Scientist: One arginine on this target has a tyrosine, an asparagine, a glutamate and an aspartate from our nanobody gathered around it. The target is an Arc-like DNA binding domain-containing protein from Chloroflexota, and both chains are numbered sequentially, without an antibody scheme.

Target: MALQTVTLRLPDLIYRQIERSARRMRRSVEDELVVVVSSALPTLEDLPADIVDDLAQLAYLTDAELWQAARSALSRRDSERMQALLLKRQCEELSTAEEREAKRLAYRSDRTMLVRAQAAVLLKDRGHDISSLRPTLAAA

Starting nanobody: QVQLQESGGGLVQAGGSLRLSCAASGSISNSDHVGWYRQAPGKQREFVAISWFRVSDYAGSVKGRFTISRDNAKNTVYLQMNSLEPEDTAVYYCNVEDESGDYWGQGTQVTVSA

Co-folded model of the target and the binder:
């Protein structure tokens, strides 16, 4: 199994949260980051059937549409709402409805990442040079 | 700049079906986030469904019963609503978000009788 090295810069607040967790678990910040990222990433065997079906539909997109998908991001409204909920959670408990909303937005964020990854795979399979796409951040 | 007009609402008995349509005055592409929201009397507007790049997400209360779809050639977004319940009674709003803005329709009334 080959390891990949990435370099990233974390917001100070996020770094401190990972550092505190790493200390509790008696491992390095780097190892804790790998654990956190690995637990957040879906595996193909764990993907719900509706996600698999949706991702299969990307094969019907044109090359131009696939390039747009490979660069896509969570919508501005969803991104802002997700950030607001995450910030609120740092200071107080979220309501049951807000927790459901946060889970749904996190799920949607994961789907957006899968859409980017699948679109990149399809473009590469169709013979395009995908070197212009930024690598997906993944701790190894 | 995009104007949205919903249609297809009405009165239906519980267990019935309706299909809502949302006609856009401008082009809709797969990169646009298209969605449906609803607002019952005395409640805040709530999320129903969203779609982008043929991928979709639904509120838990409608998952499995509602299906969002689109026909980009007709600049139209659809919501197929099956197994309707009285709790689905609301004004349904179409939403499109593109790079330049966030656009809403005027809404269409859906009433589900017991």
């Amino acid at each position: 199994m080959a390891l990949q090295t990435v370099t990233l810069r974390l917001p100070d607040l996020i770094y401190r949260q990972i550092e505190r967790s790493a200390r509790r678990m008696r491992r390095s910040v780097e190892d804790e980051l790998v654990v956190v990222v690995s637990s957040a990433l879906p595996t193909l065997e764990d993907l719900p059937a509706d996600i698999v079906d949706d991702l299969a539909q990307l094969a019907y997109l044109t090359d131009a549409e696939l390039w747009q998908a490979a660069r896509s991001a969570l919508s501005r409204r969803d991104s802002e709402r997700m950030q607001a909920l995450l910030l609120k959670r740092q200071c107080e408990e979220l309501s049951t409805a807000e927790e459901r909303e946060a889970k749904r937005l996190a799920y949607r964020s994961d789907r957006t990442m899968l859409v980017r990854a699948q679109a990149a795979v399809l473009l590469k399979d169709r013979g395009h040079d995908i070197s212009s796409l930024r690598p997906t951040l993944a701790a190894a | 700049q995009v104007q949205l007009q919903e249609s297809g609402g009405g009165l239906v008995q519980a267990g019935g079906s309706l299909r809502l349509s949302c006609a856009a005055s401008g082009s809709i592409s797969n990169s646009d986030h298209v969605g449906w929201y609803r607002q019952a009397p005395g409640k805040q507007r709530e999320f129903v469904a969203i779609s982008w790049f043929r991928v979709s997400d639904y509120a838990g209360s409608v998952k499995g019963r509602f299906t969002i779809s689109r026909d980009n050639a007709k600049n139209t977004v659809y919501l197929q609503m099956n197994s309707l319940e009285p709790e689905d009674t609301a004004v349904y709003y179409c939403n499109v978000e593109d790079e330049s803005g966030d656009y809403w329709g005027q809404g269409t009334q859906v009433t589900v009788s017991a």

Colleague: That is target Arg77, on a mostly helical surface. It meets the binder's Tyr37 in the framework and Asn95, Glu97 and Asp102 in CDR3, while CDR2 runs from target Asp54 to Arg108. All structures and outcomes here are computed: a prediction decides each comparison, and nothing is measured.

Scientist: What does Asp57Glu do in CDR2?

Colleague: It scores above the start and becomes the current lead. Glutamate keeps aspartate's salt bridge to target Arg108 and also touches Arg104, although binder Phe53 loses target Ser72. The extra reach probably suits this basic patch.

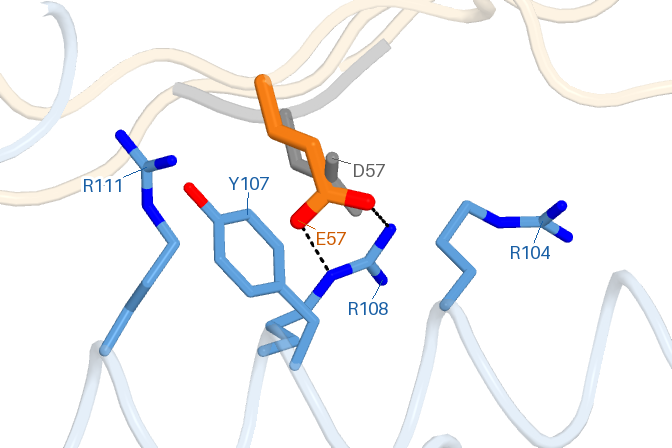
Asp57Glu beside target Arg104, Tyr107, Arg108 and Arg111, with the old side chain gray, the new one orange and target residues blue. In every panel, a dashed line is a polar contact in that particular model; the text counts only contacts that most of the models share.

Scientist: And Arg54Phe + Glu57Lys + Glu97Val?

Colleague: That mutant ranks far worse, with no reliable placement on the target. Binder Arg54 loses its contact with target Gln57 and Leu61 only as part of that general uncertainty. Lysine puts positive charge near target Arg108, and valine cannot form a salt bridge to Arg77. Either could hurt, but no replacement is isolated.

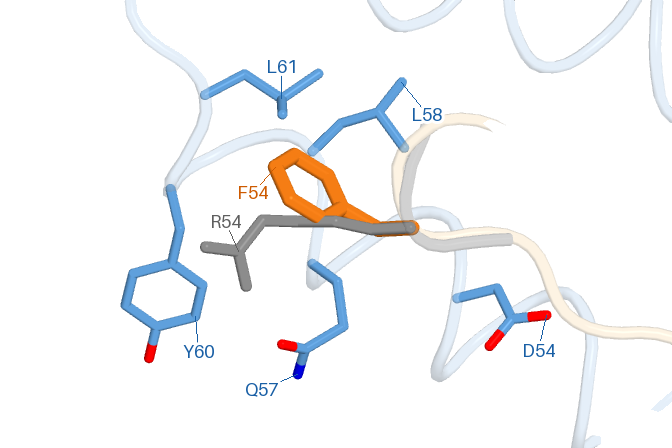
Arg54Phe laid onto the earlier pose, near target Asp54, Gln57, Leu58, Tyr60 and Leu61.

Scientist: How does Asn30Trp + Val55Ile fare?

Colleague: It is more likely to bind, by the model, and both replacements enter the current lead. In CDR1, tryptophan trades a hydrogen bond to target Glu65 for packing against Glu65 and Leu61. In CDR2, isoleucine keeps valine's contacts with target Asp54 and Val115 and adds Leu55 and Leu58. Both plausibly cover more nonpolar surface, so the credit stays with the pair.

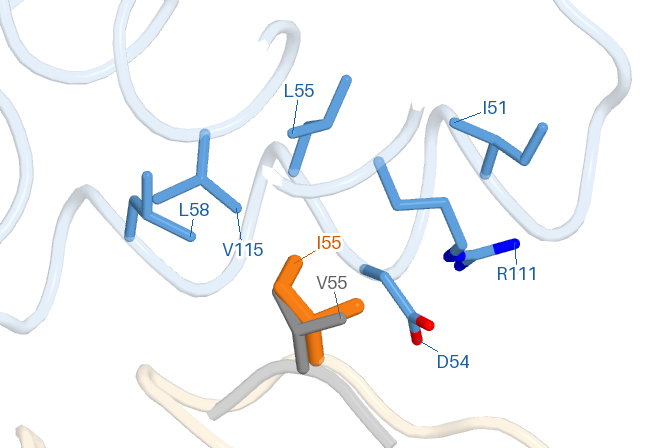
Val55Ile among target Ile51, Asp54, Leu55, Leu58, Arg111 and Val115.

Scientist: What about Phe53Leu + Arg54Phe, both in CDR2?

Colleague: It ranks about level, so the current lead stays. Leucine keeps target Ala69 but gives up Gln68 and Val115. Phenylalanine adds target Asp54 and Leu58 to arginine's Gln57 and Leu61. Nearby, CDR1 gains contact with target Gln68, while binder Ser56 loses its backbone hydrogen bond to target Asp54. Gains and losses seem to cancel.

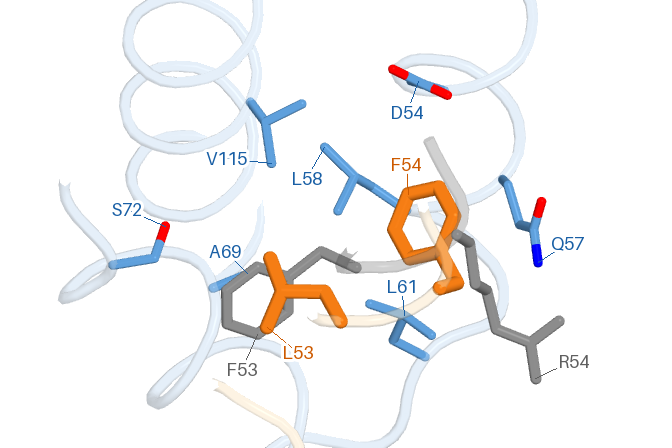
Phe53Leu + Arg54Phe with target Asp54, Gln57, Leu58, Leu61, Ala69, Ser72 and Val115.

Scientist: Does Ser31Pro in CDR1 change anything?

Colleague: It scores below the current lead. Serine only grazes target Gln68, whereas proline rests against it, so the contacts don't explain the drop. Proline's restricted backbone may fit this version of the loop poorly.

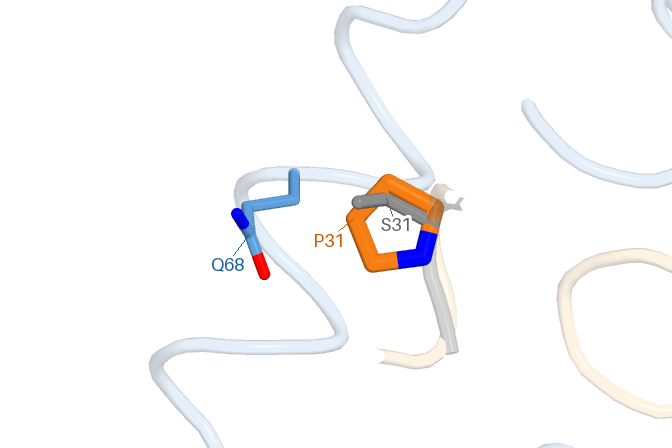
Ser31Pro beside target Gln68.

Scientist: Suppose we take Trp30His + Ser31Ala + Arg54Phe?

Colleague: It ranks far worse. Binder Phe54 again spreads over target Asp54, Gln57, Leu58 and Leu61, but neither CDR1 replacement keeps a stable contact. Losing tryptophan's broad face against target Leu61 and Glu65 is a plausible cause, though it isn't separated from the other changes.

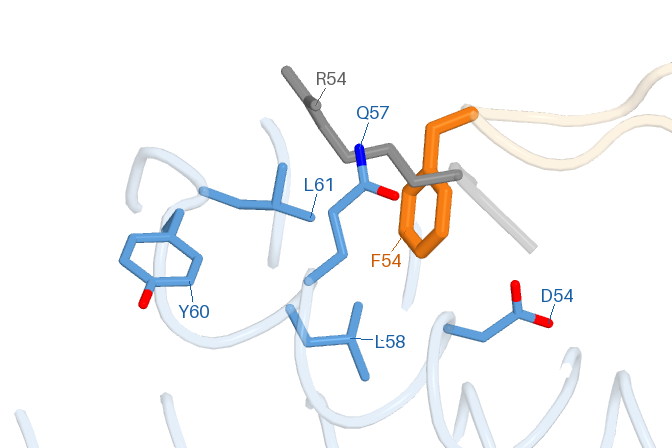
Arg54Phe with target Asp54, Gln57, Leu58, Tyr60 and Leu61.

Scientist: And Phe53Leu alone?

Colleague: By the model it is much less likely to bind, and its position on the target becomes uncertain. The original ring touches target Gln68, Ala69 and Val115, a span leucine probably cannot cover. Since the same replacement is tolerated alongside binder Phe54, that neighbour appears to compensate.

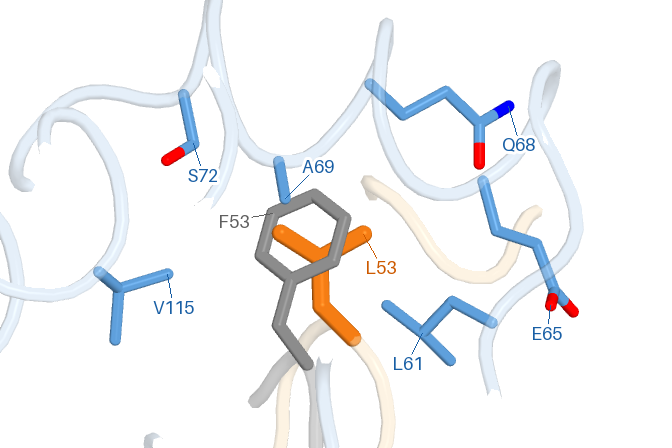
Phe53Leu near target Leu61, Glu65, Gln68, Ala69, Ser72 and Val115.

Scientist: What happens with Ile55Ser?

Colleague: The mutant scores far below the current lead and has no dependable pose. Isoleucine nestles against target Asp54, Leu55, Leu58 and Val115. A small, polar serine would presumably leave that largely greasy patch unfilled.

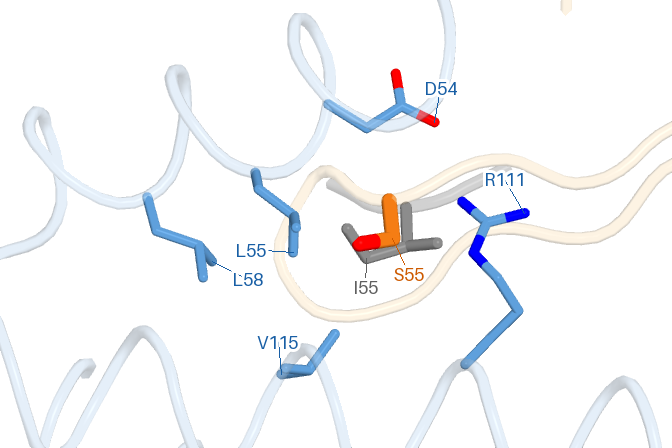
Ile55Ser near target Asp54, Leu55, Leu58, Arg111 and Val115.

Scientist: How about Ser31Thr + Trp52Leu + Glu97Asp?

Colleague: It ranks much worse, and no convincing complex emerges. In the current lead, CDR2's Trp52 lies against target Arg108 and Arg111. Binder Glu97 hydrogen-bonds to target Ser75 and the backbone of Arg76 and Arg77, besides its salt bridge to Arg77. Leucine lacks the aromatic face and aspartate may fall short, but their effects can't be separated from threonine's.

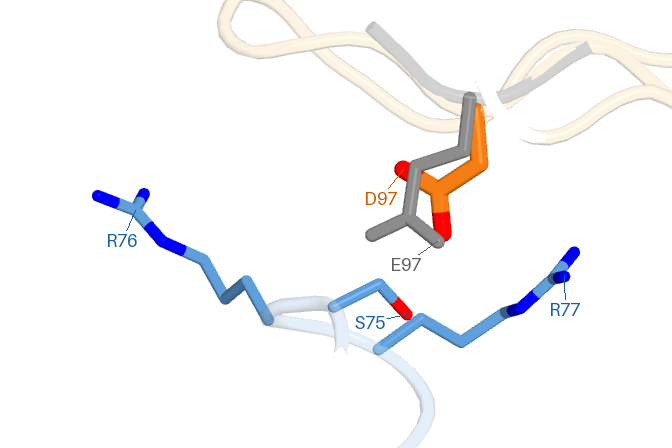
Glu97Asp laid onto the earlier pose, near target Ser75, Arg76 and Arg77.

Scientist: What does Asp102Phe do in CDR3?

Colleague: It is far less likely to bind, by the model, which cannot place it with confidence. Aspartate both touches target Arg77 and pairs with its charge. Aromatic rings can stack on arginine, but here that seems no substitute for the salt bridge.

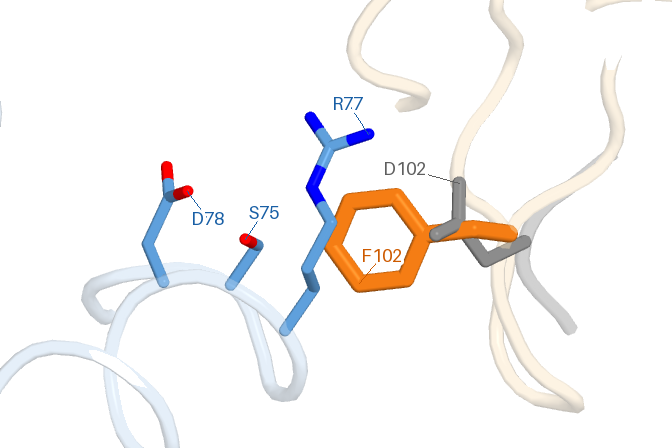
Asp102Phe laid onto the earlier pose, near target Ser75, Arg77 and Asp78.

Scientist: And Ile50Leu in CDR2?

Colleague: That ranks worse. Both side chains touch target Arg108, and binder Phe53 even gains target Leu61, so the contacts offer no explanation. Isoleucine's branching close to the backbone may suit the local structure better.

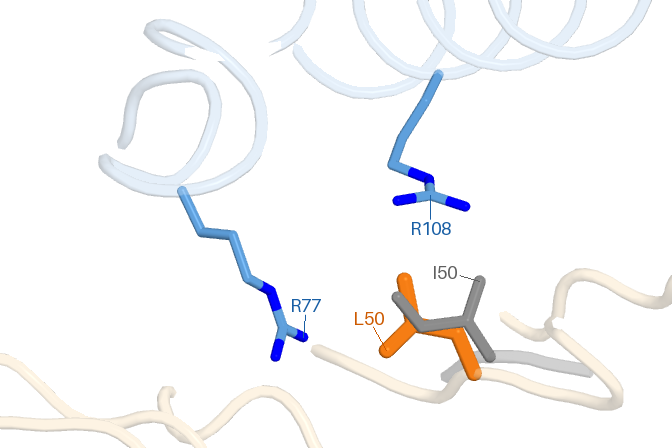
Ile50Leu with target Arg77 and Arg108.

Scientist: Where does His33Leu + Glu57Ile + Asp102Ser land?

Colleague: It scores far below the current lead, without a trustworthy pose. CDR1's His33 normally rests on target Ser75, while the two acids pair with target Arg108 and Arg77. Removing both salt bridges is a likely cause, though the histidine replacement could contribute.

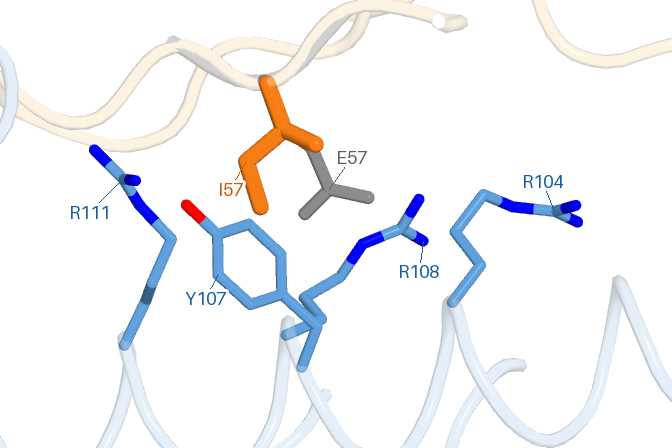
Glu57Ile laid onto the earlier pose, near target Arg104, Tyr107, Arg108 and Arg111.

Scientist: What about Ser31Ala by itself?

Colleague: It scores about the same and isn't kept. Alanine, like serine, just brushes target Gln68, so the hydroxyl seems dispensable. That also makes alanine a less likely culprit in the earlier mutant containing Trp30His.

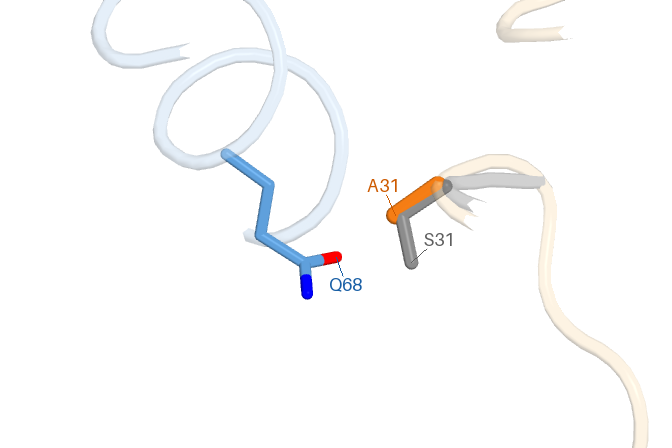
Ser31Ala beside target Gln68.

Scientist: And Ser31Pro + Phe53Leu + Arg54Phe together?

Colleague: This mutant ranks better, and all three replacements join the current lead. Proline and binder Trp30 now press on target Gln68, leucine keeps only Ala69, and phenylalanine covers Asp54, Gln57, Leu58 and Leu61. Binder Glu57 gains a salt bridge to target Arg111, while binder Ile55 trades target Val115 for Arg111. Binder Trp52 loses target Arg111, and binder Ser56 its hydrogen bond to target Asp54.

Proline alone hurts and the CDR2 pair alone is neutral, so the replacements appear to depend on each other. Perhaps proline suits CDR1 only once CDR2 sits differently.

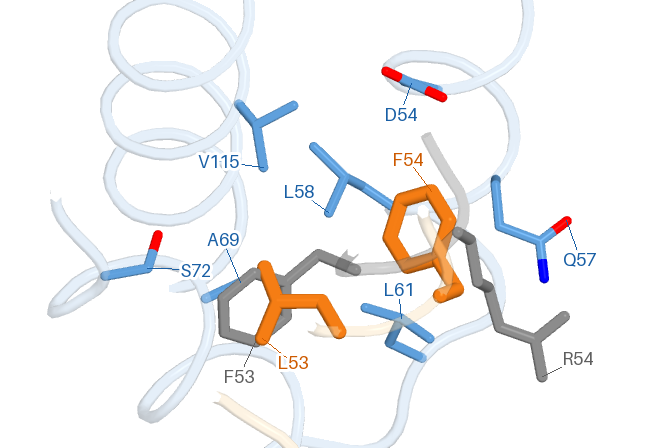
Phe53Leu + Arg54Phe with target Asp54, Gln57, Leu58, Leu61, Ala69, Ser72 and Val115.

Scientist: What follows from Pro31Arg?

Colleague: It is much less likely to bind, by the model, and the pose becomes unreliable. Proline sits compactly against target Gln68. A long, flexible, charged arginine may crowd that spot or loosen the loop.

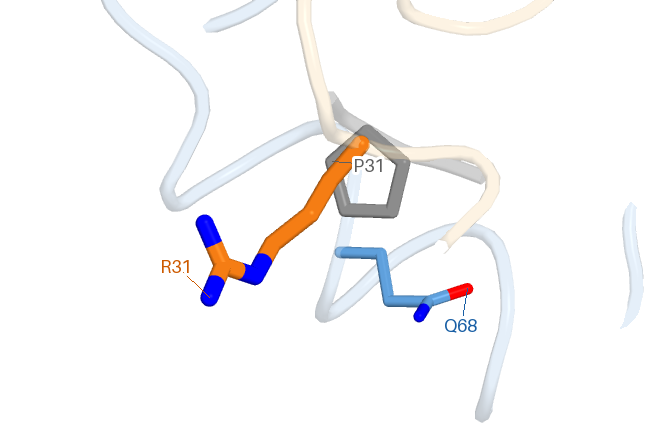
Pro31Arg laid onto the earlier pose, beside target Gln68.

Scientist: How does Ser56Asp in CDR2 compare?

Colleague: It ranks far worse, with no well-defined complex. Serine hardly reaches target Arg111, so lost contacts don't account for it. Aspartate might disturb the loop or be repelled by target Asp54, but both are guesses.

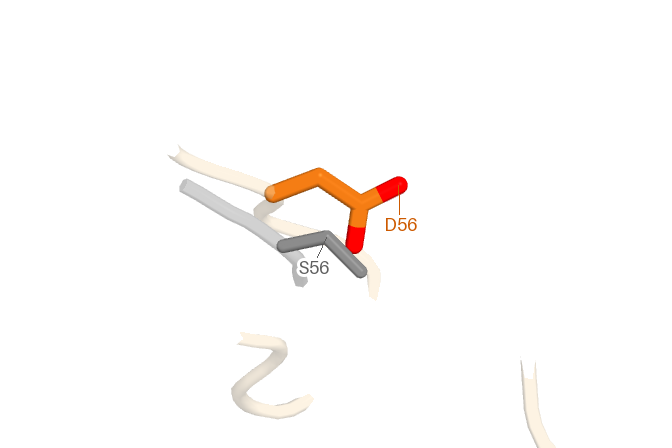
Ser56Asp, with no target residue close enough to be drawn.

Scientist: And Pro31Ser + Phe54Tyr + Asp102Ser?

Colleague: That scores far below the current lead, and its placement is uncertain. It removes the proline against target Gln68, adds a hydroxyl to the ring beside target Leu58 and Leu61, and takes away an acid facing target Arg77. Serine at binder position 31 costs less in the earlier mutant with Leu53 and Phe54, so the other replacements probably contribute.

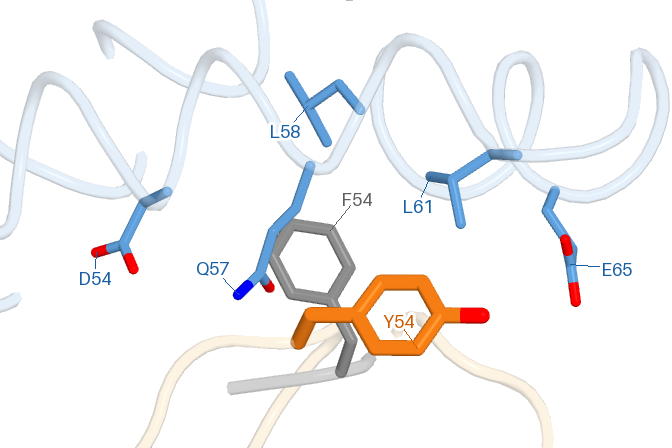
Phe54Tyr near target Asp54, Gln57, Leu58, Leu61 and Glu65.

Scientist: Which design is best overall?

Colleague: The one carrying Asn30Trp + Ser31Pro + Phe53Leu + Arg54Phe + Val55Ile + Asp57Glu. It ranks far better than the start, with a confidently predicted interface.

Final nanobody: QVQLQESGGGLVQAGGSLRLSCAASGSISWPDHVGWYRQAPGKQREFVAISWLFISEYAGSVKGRFTISRDNAKNTVYLQMNSLEPEDTAVYYCNVEDESGDYWGQGTQVTVSA

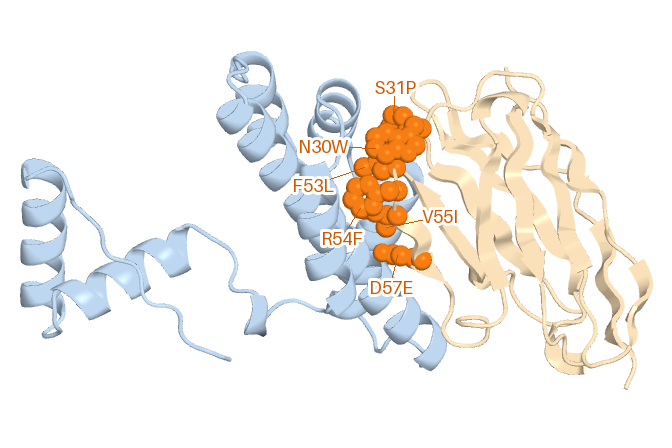
The whole final complex, with the target pale blue, the binder pale orange and side chains that differ from the start as orange spheres.

Scientist: So what does this target want from a binder?

Colleague: The predictions favor acids facing its arginines: binder Glu57 for target Arg108 and Arg111, and binder Glu97 and Asp102 for target Arg77, supported by hydrogen bonds from binder Tyr37 and Asn95. They also favor keeping binder Ile50 and Trp52 against target Arg108.

Along the target's stretch from Asp54 to Ala69, they favor substantial nonpolar side chains, namely binder Trp30, Phe54 and Ile55. Binder Pro31 and Leu53 help only as a set with Phe54, and each hurts alone.

By these predictions, avoid removing those acids, putting a small polar residue at binder position 55, or introducing arginine at 31, leucine at 50 or aspartate at 56. The cases for Trp30, Trp52, Phe54 and Glu97 are less certain, because those positions only change in combination.